# Mutating an antibody against a GIY-YIG domain-containing protein

The target was a GIY-YIG domain-containing protein from Candidatus Kuenenbacteria.

Target sequence: MSYKVYLLKSELDNTYYIGYTGDIENRLEYHNNGKVKYTSKKKPWRLIGYEEYNKENEARWREYTLKHNANEHYKFIKKVAKI

Starting antibody Fv, numbered sequentially along each chain: VH: QVQLVQSGAEVKKPGSSVKVSCKASGYTFADYFLHWVRQAPGQGLEWIGYILPSQDLTEYNQKFKDKATITADESTNTAYMELSSLRSEDTAVYYCARSQGGLAYWGQGTLVTVSS VL: DIQMTQSPSTLSASVGDRVTITCSASSSDSVIHWYQQKPGKAPKLLIYTASDLASGVPARFSGSGSGTEFTLTISSLQPDDFATYYCHQSYKNYRTFGQGTKVEVK

The predicted pose of the binder on its target:
């Protein structure tokens, strides 16, 4: 069982969204069914890539870092989007 | 519009392997999770695993992780499930299904019969 | 191993009856779906995400539930509704079908 820190790309306007989940299928469905307020206006979303973690606290800390550290945010996007 | 067309029935001997195909049409194959589900004669449904083709991302029911291998070929819009070391209890109808708020689209099923 | 309890296993009913099938999920974070299956056919999605009616499904079908307890209801059973019904749980990376409920003619 693993957790994913994932990168989504909006098909509407090509913006990115970063999150973490223990269930990527259900989480992507939540975004694309408009059940996540921050992402509902830019649906649909595609999964672009992810990092895996064995423990939830590791994934949560990584997500926090990516949302609060611009250098790590940029490096993550470059890595998982392969740009 | 969405169609999942599976390969035909197979009769196999114990210890052999089989590869079942599921050809998709009517949607962007790479962007949707595709699942495999089996049903032994007279029994209920069992989830085997899924794949997201764009990421080559698989998840398996723990029961099947050493039995089944799920792959996809984006150039042909076809998913595959290979079952190894077949035993008589692997006799079942195998379905592929695409999720969209649950498993909304199903293939017609492929009967795999394992007998000596 | 994740288990999902579905009840009853078999239900005898008449046309016009109100039919209720229940499912116990492993967690309050579980996502529940309901399927109908007739002999020799693939399952058909009826209800997704506990209560959302799938496309083309008659309004006599409804789903409800909170916490870990979920219910499929057929408000007035029709001849076409004699079939086997499965609940299905999505919880983390686990996907689990209930054992099924056969609804048969009384």
């Amino acid at each position: 069982m693993s957790y994913k820190v994932y990168l989504l790309k909006s098909e509407l306007d090509n913006t990115y969204y970063i999150g973490y989940t223990g269930d990527i299928e259900n989480r992507l469905e939540y975004h694309n069914n408009g059940k996540v307020k921050y992402t509902s206006k830019k649906k649909p979303w595609r999964l672009i890539g992810y990092e895996e973690y064995n423990k939830e606290n590791e994934a949560r800390w990584r997500e926090y870092t990516l949302k609060h550290n611009a250098n790590e945010h940029y490096k993550f996007i470059k890595k998982v989007a392969k740009i | 519009q969405v169609q999942l067309v599976q390969s035909g029935a197979e009769v196999k001997k114990p210890g052999s392997s089989v590869k079942v195909s599921c050809k998709a049409s009517g949607y962007t194959f790479a962007d949707y999770f595709l699942h495999w589900v089996r049903q032994a004669p007279g029994q209920g449904l069992e989830w085997i695993g899924y794949i997201l083709p764009s990421q080559d991302l698989t998840e398996y029911n723990q029961k099947f992780k050493d039995k089944a291998t799920i792959t996809a070929d984006e150039s042909t819009n076809t998913a595959y499930m290979e079952l190894s070391s077949l035993r008589s209890e692997d006799t079942a109808v195998y379905y592929c299904a695409r999720s969209q708020g649950g498993l909304a689209y199903w293939g017609q099923g492929t009967l795999v019969t394992v007998s000596s | 191993d994740i288990q999902m309890t579905q009840s009853p296993s078999t239900l005898s009913a008449s046309v016009g009856d109100r039919v209720t099938i229940t499912c116990s999920a492993s967690s309050s974070d579980s996502v529940i779906h309901w399927y109908q299956q007739k002999p020799g056919k693939a399952p058909k999605l009826l209800i997704y995400t506990a209560s959302d009616l799938a496309s083309g499904v008659p309004a006599r079908f409804s789903g409800s539930g909170s916490g870990t307890e979920f219910t499929l209801t057929i408000s007035s059973l029709q001849p076409d509704d004699f079939a086997t019904y499965y609940c299905h749980q999505s919880y983390k990376n686990y996907r689990t079908f209930g054992q099924g409920t056969k609804v048969e003619v009384k």

All structures and effects described here were predicted by computation at the binding interface, and none was measured.

## 1. Heavy-chain F33K and light-chain S90Q

The mutant combining heavy-chain F33K with light-chain S90Q was predicted to be very harmful. In the starting design, heavy-chain F33 lay against I24 and E25 of a target helix, while light-chain S90 grazed target N26. The mutant could not be placed reliably on the target. Lysine might seem a good partner for E25, but it lacks the flat, nonpolar face that probably suited I24. The larger glutamine may also have contributed. The starting design was retained.

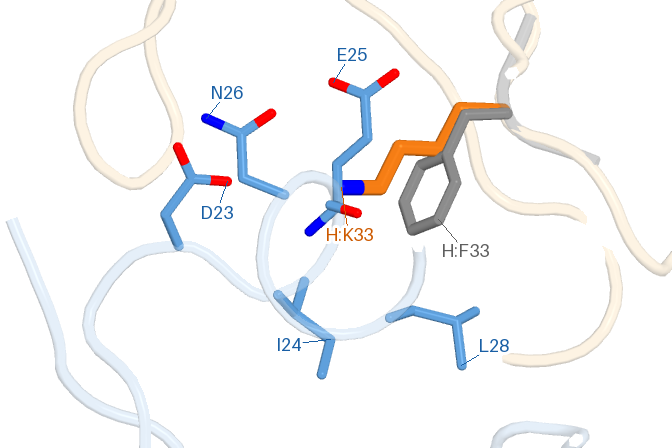
Heavy-chain F33K laid onto the earlier pose near target D23, I24, E25, N26 and L28, with the old side chain gray, the new one orange and target residues blue. The close-ups each come from a single predicted structure, whose polar contacts are dashed; the text counts only contacts that most of the models share.

## 2. Light-chain K92N and Y94L

Together, light-chain K92N and Y94L were predicted to be helpful. Light-chain K92 had only skirted target Y3, G22 and D23, whereas the asparagine rested against target M1 and hydrogen-bonded to D23 through its own backbone. Neighboring light-chain N93 gained hydrogen bonds to target D23 and the backbone of G22.

Light-chain L94 gave up the tyrosine's contact with target M1, and the salt bridge from light-chain D52 to target K35 disappeared. Closer seating of the loop plausibly outweighed these losses. With both mutations, this became the best design so far.

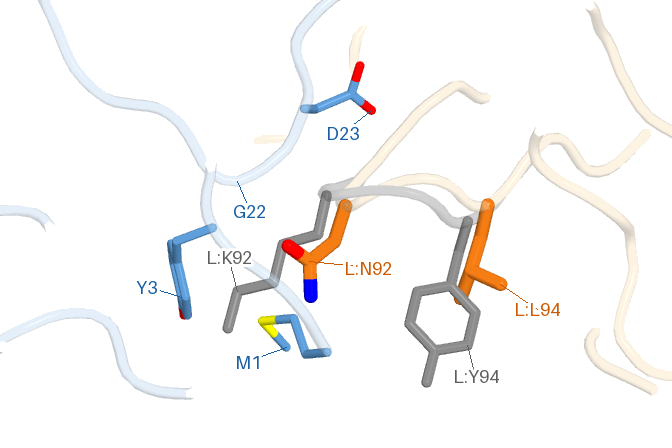
Light-chain K92N and Y94L beside target M1, Y3, G22 and D23.

## 3. Heavy-chain Q100G and light-chain R95D

Pairing heavy-chain Q100G with light-chain R95D was harmful in the prediction. Light-chain R95 had formed salt bridges with target D23 and E25. The mutant adopted a different pose, in which the aspartate paired with target R46 and heavy-chain position 100 traded a faint contact with target E29 for one with E11. A negative charge facing an acidic patch probably disfavored the original arrangement, although the glycine's share could not be separated. Neither mutation was kept.

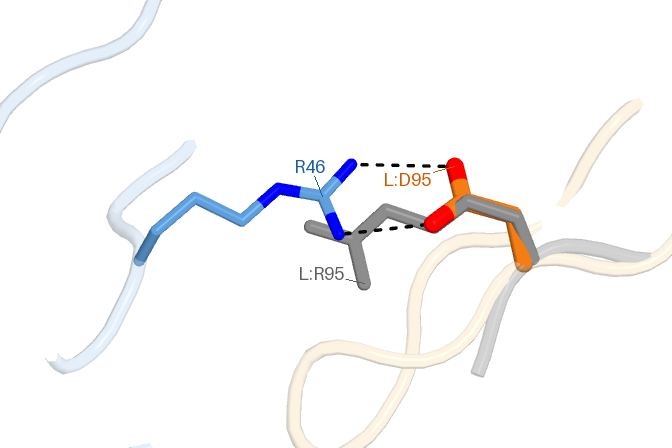
Light-chain R95D and target R46, with the old binder laid onto the new pose.

## 4. Heavy-chain L57E and light-chain R95N

For heavy-chain L57E with light-chain R95N, the predicted effect was severely harmful. Heavy-chain L57 had nestled against target K4 and Y50, and the mutant yielded no dependable pose. Asparagine could not replace the arginine's charge beside target D23 and E25, while glutamate would bring a carboxylate to a place that leucine had filled with hydrocarbon. Either change could have been responsible, and both were dropped.

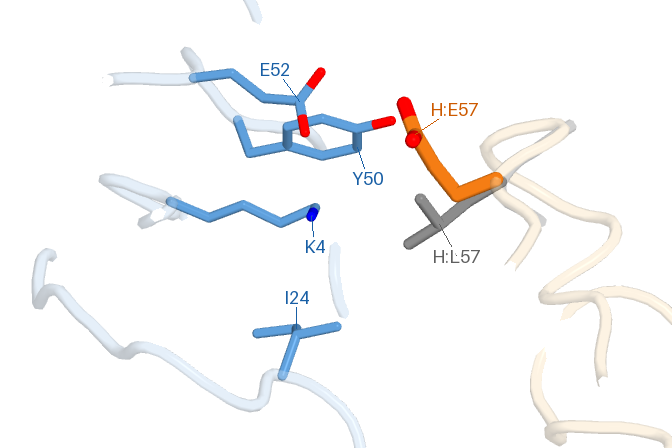
Heavy-chain L57E laid onto the earlier pose, with target K4, I24, Y50 and E52.

## 5. Heavy-chain D31N and light-chain R95K

Heavy-chain D31N and light-chain R95K were jointly predicted to be very harmful. The pose shifted. Heavy-chain D31 had sat near the like-charged target E11, but the asparagine lay against target T15 and Y16 and hydrogen-bonded to the backbone of N14 and Y16. The lysine bonded to the backbone of target H68 instead of pairing with D23 and E25. Light-chain S90 and N92 also lost their hydrogen bonds to the target.

Positive charge alone may therefore have been insufficient at light-chain 95, where arginine's broad guanidinium group can span neighboring carboxylates. The mutant was discarded.

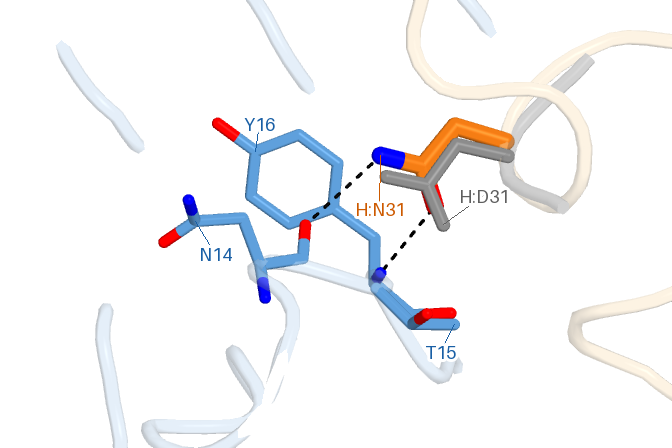
Heavy-chain D31N with target N14, T15 and Y16, the old binder laid onto the new pose.

## 6. Heavy-chain Q55N and light-chain N92G

The combination of heavy-chain Q55N and light-chain N92G was computed to be harmful. The shorter heavy-chain amide still hydrogen-bonded to the backbone of target I48 but no longer leaned on L47. Light-chain G92 merely brushed target M1, G22 and D23, and the hydrogen bonds from light-chain 92, N93 and the S90 backbone vanished. Glycine may have loosened the loop, and a new contact between light-chain Y91 and target M1 apparently did not compensate. The best design so far remained mutant 2.

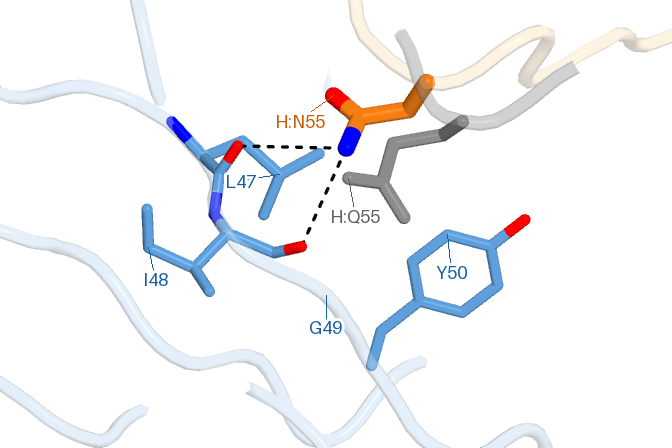
Heavy-chain Q55N alongside target L47, I48, G49 and Y50.

## 7. Heavy-chain Y50S and G101H

Introducing heavy-chain Y50S and G101H had a harmful predicted effect. Heavy-chain position 50 made only marginal contact before and after. The histidine preserved the backbone hydrogen bond to target E29 and reached N32 and N33. Heavy-chain G102 also bonded to target E29, and light-chain V31 met target N26 and Y30.

However, heavy-chain F33 lost its packing with target I24, heavy-chain Q55 its packing with target L47, and heavy-chain E59 its salt bridge to target K4. The contacts gained seem to have been worth less than those surrendered, and neither mutation was carried forward.

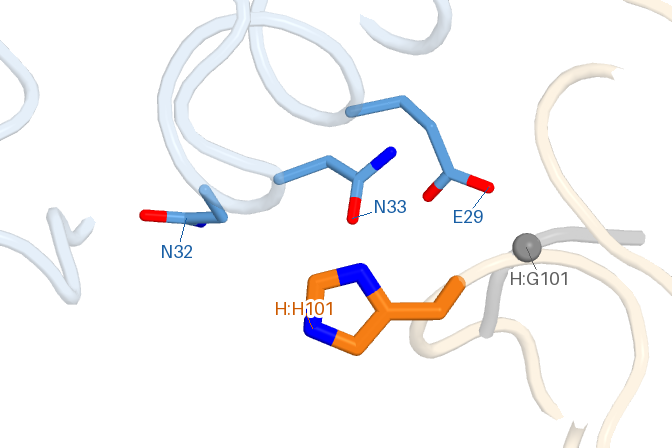
Heavy-chain G101H with target E29, N32 and N33.

## 8. Light-chain N92M and L94Y

Light-chain N92M, made alongside the reversion L94Y, was predicted to be strongly harmful. The asparagine had engaged target M1 and D23, while the leucine had no consistent partner. No trustworthy pose emerged for the mutant. Since the starting design had accommodated light-chain Y94, and methionine can make the same backbone bond as asparagine, the contacts did not explain so large a setback. Both mutations were rejected.

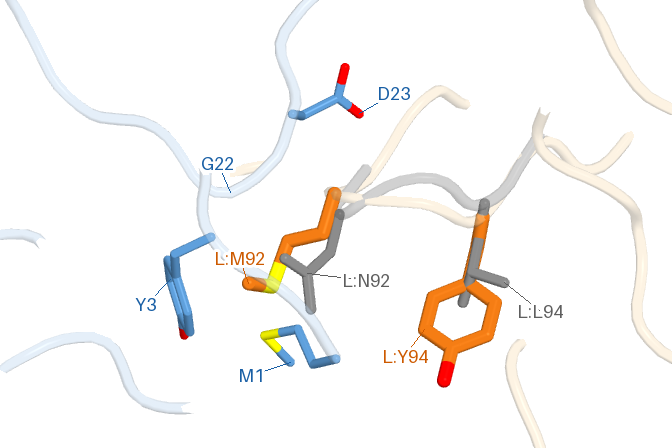
Light-chain N92M and L94Y laid onto the earlier pose, near target M1, Y3, G22 and D23.

## 9. Heavy-chain Q55Y and E59D

With heavy-chain Q55Y and E59D, the prediction was of a very harmful change. The glutamine had touched target L47 and hydrogen-bonded to the backbone of I48, and the glutamate had paired with target K4. The mutant's placement was too uncertain to interpret. Tyrosine may have been too bulky beside the target strand, or aspartate too short to reach the lysine. Mutant 2 stayed the best design so far.

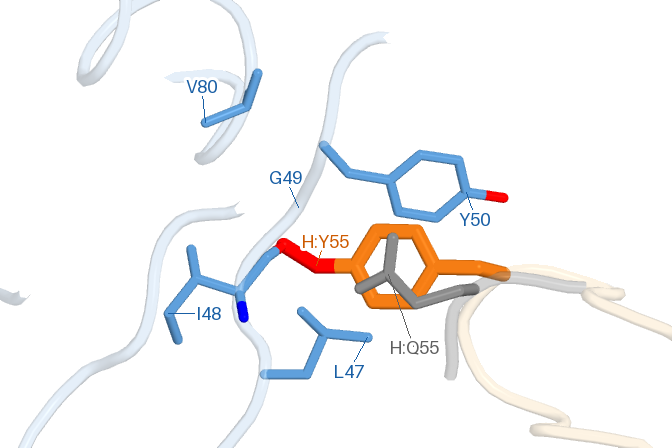
Heavy-chain Q55Y with target L47, I48, G49, Y50 and V80.

## 10. Heavy-chain D31Y and D56G

Heavy-chain D31Y and D56G were predicted to be helpful as a pair. Heavy-chain D31 had placed a negative charge near target E11, whereas the tyrosine lay against target R46. Relief of repulsion, together with the favorable fit of an aromatic ring against arginine, offered a likely explanation. Heavy-chain position 56 had no lasting target contact in either form, although glycine could have acted through the shape of the loop. Both mutations entered the best design so far.

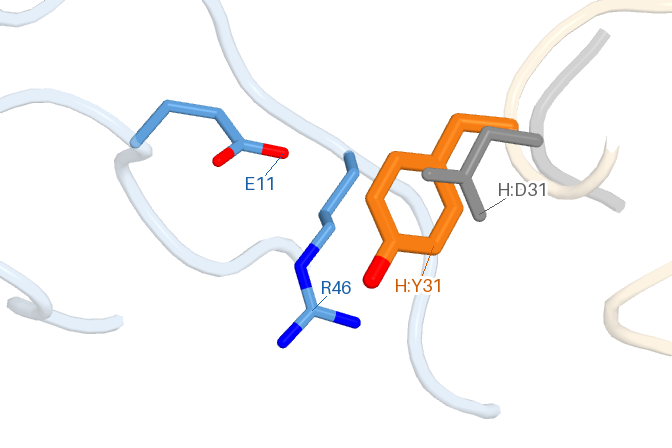
Heavy-chain D31Y with target E11 and R46.

## 11. Heavy-chain F33I and light-chain S90D

Combining heavy-chain F33I with light-chain S90D came out as highly harmful in the prediction. The phenylalanine had covered target I24 and E25, and the serine had hydrogen-bonded to target N26 through backbone and side chain. The mutant had no well-defined position on the target. Branched isoleucine may have been a poor substitute for a flat ring, and aspartate would have added negative charge near an already acidic surface. Neither was adopted.

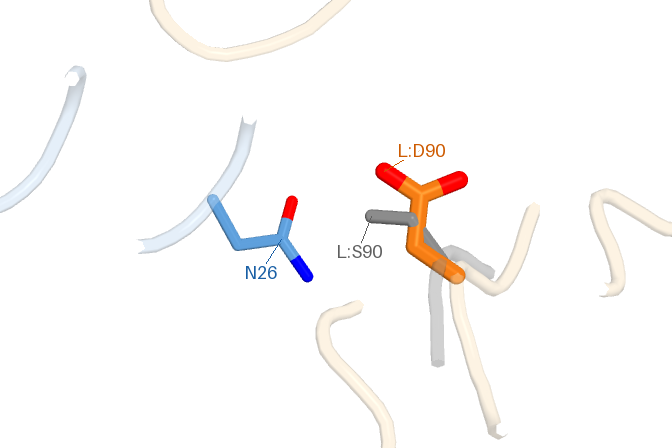
Light-chain S90D laid onto the earlier pose beside target N26.

## 12. Heavy-chain Y31D and light-chain N92M

The heavy-chain reversion Y31D, together with light-chain N92M, was predicted to be very harmful. It removed the ring that had met target R46 and replaced the asparagine adjoining target M1 and D23. No reliable complex was obtained. Renewed repulsion from target E11 may have contributed, but earlier designs had held their pose with heavy-chain D31, so this was at most a partial explanation. Mutant 10 was retained.

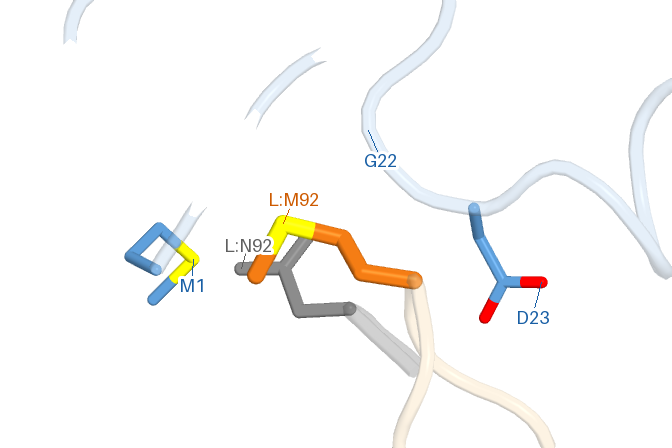
Light-chain N92M laid onto the earlier pose, with target M1, G22 and D23.

## 13. Heavy-chain F33H and Q100H

Heavy-chain F33H and Q100H made a harmful pair, according to the prediction. Heavy-chain H33 kept the contact with target E25 but lost that with I24, while heavy-chain position 100 remained at the fringe of target E29. The smaller, more polar ring probably covered the isoleucine less well than phenylalanine had. The mutant was set aside.

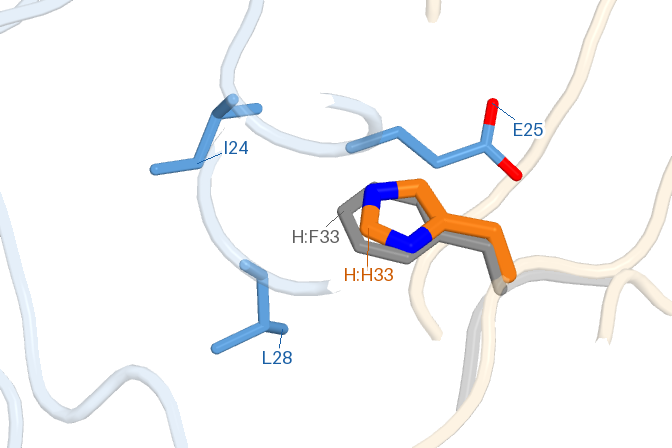
Heavy-chain F33H with target I24, E25 and L28.

## 14. Light-chain D29E and N92M

Light-chain D29E with N92M was predicted to be harmless, leaving the design about level. Light-chain position 29 had no persistent target partner either way. The methionine preserved the backbone hydrogen bond to target D23 and spread across M1, Y3 and G22, with no net benefit. Methionine could thus be accommodated here, which suggested that the losses in mutants 8 and 12 depended on the accompanying sequence. The best design so far was unchanged.

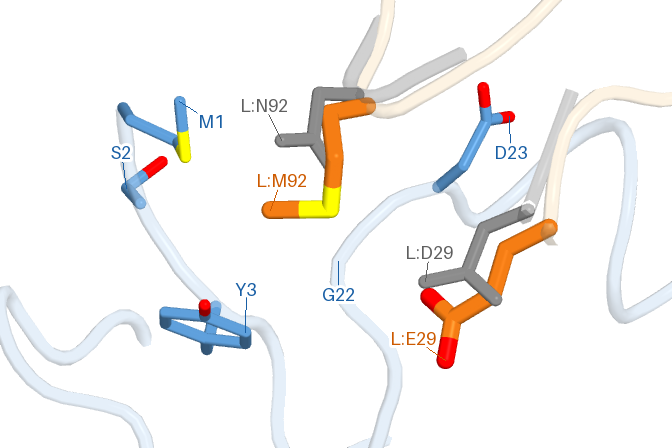
Light-chain N92M and D29E with target M1, S2, Y3, G22 and D23.

## 15. Heavy-chain L52Y and T58I

For heavy-chain L52Y with T58I, the predicted effect was helpful. The leucine had simply rested against target L47. Tyrosine maintained that contact and added a hydrogen bond to the same residue's backbone, a plausible source of the gain. Heavy-chain position 58 made no regular target contact before or after, though an indirect contribution could not be excluded. Both mutations were kept.

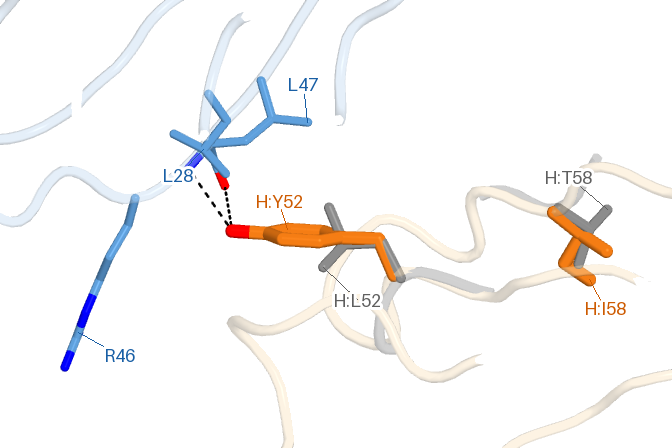
Heavy-chain L52Y and T58I with target L28, R46 and L47.

## The resulting design

Mutant 15 was the best overall and was predicted to be far better than the start. It carried heavy-chain D31Y, L52Y, D56G and T58I, with light-chain K92N and Y94L.

Final sequence: VH: QVQLVQSGAEVKKPGSSVKVSCKASGYTFAYYFLHWVRQAPGQGLEWIGYIYPSQGLIEYNQKFKDKATITADESTNTAYMELSSLRSEDTAVYYCARSQGGLAYWGQGTLVTVSS VL: DIQMTQSPSTLSASVGDRVTITCSASSSDSVIHWYQQKPGKAPKLLIYTASDLASGVPARFSGSGSGTEFTLTISSLQPDDFATYYCHQSYNNLRTFGQGTKVEVK

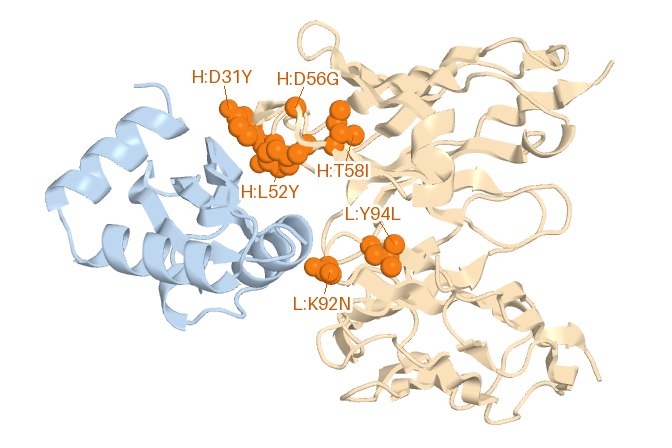
The whole final complex, with the target pale blue, the binder pale orange and side chains that differ from the start shown as orange spheres.

## What the target wanted from a binder

The predictions favored positive charge and hydrogen-bond donors around target D23, E25, N26 and E29. Light-chain R95 bridged target D23 and E25, supported by heavy-chain H35 and S99 at E25. The backbones of light-chain S90, N92 and N93 engaged target N26 and D23, and that of heavy-chain G101 engaged target E29.

Elsewhere, the favored heavy-chain side chains offered broad surfaces: F33 over target I24, Y31 against target R46, and L57 against target K4 and Y50. Heavy-chain Y52 and Q55 combined packing with hydrogen bonds to the target strand's backbone at L47 and I48.

Because mutations came in pairs, individual preferences remained inferences. On that footing, the predictions argued against replacing light-chain R95, even with lysine, or exchanging heavy-chain F33 or Q55. They also disfavored glycine at light-chain 92 and acidic side chains at heavy-chain 31 and 57 or light-chain 90 and 95.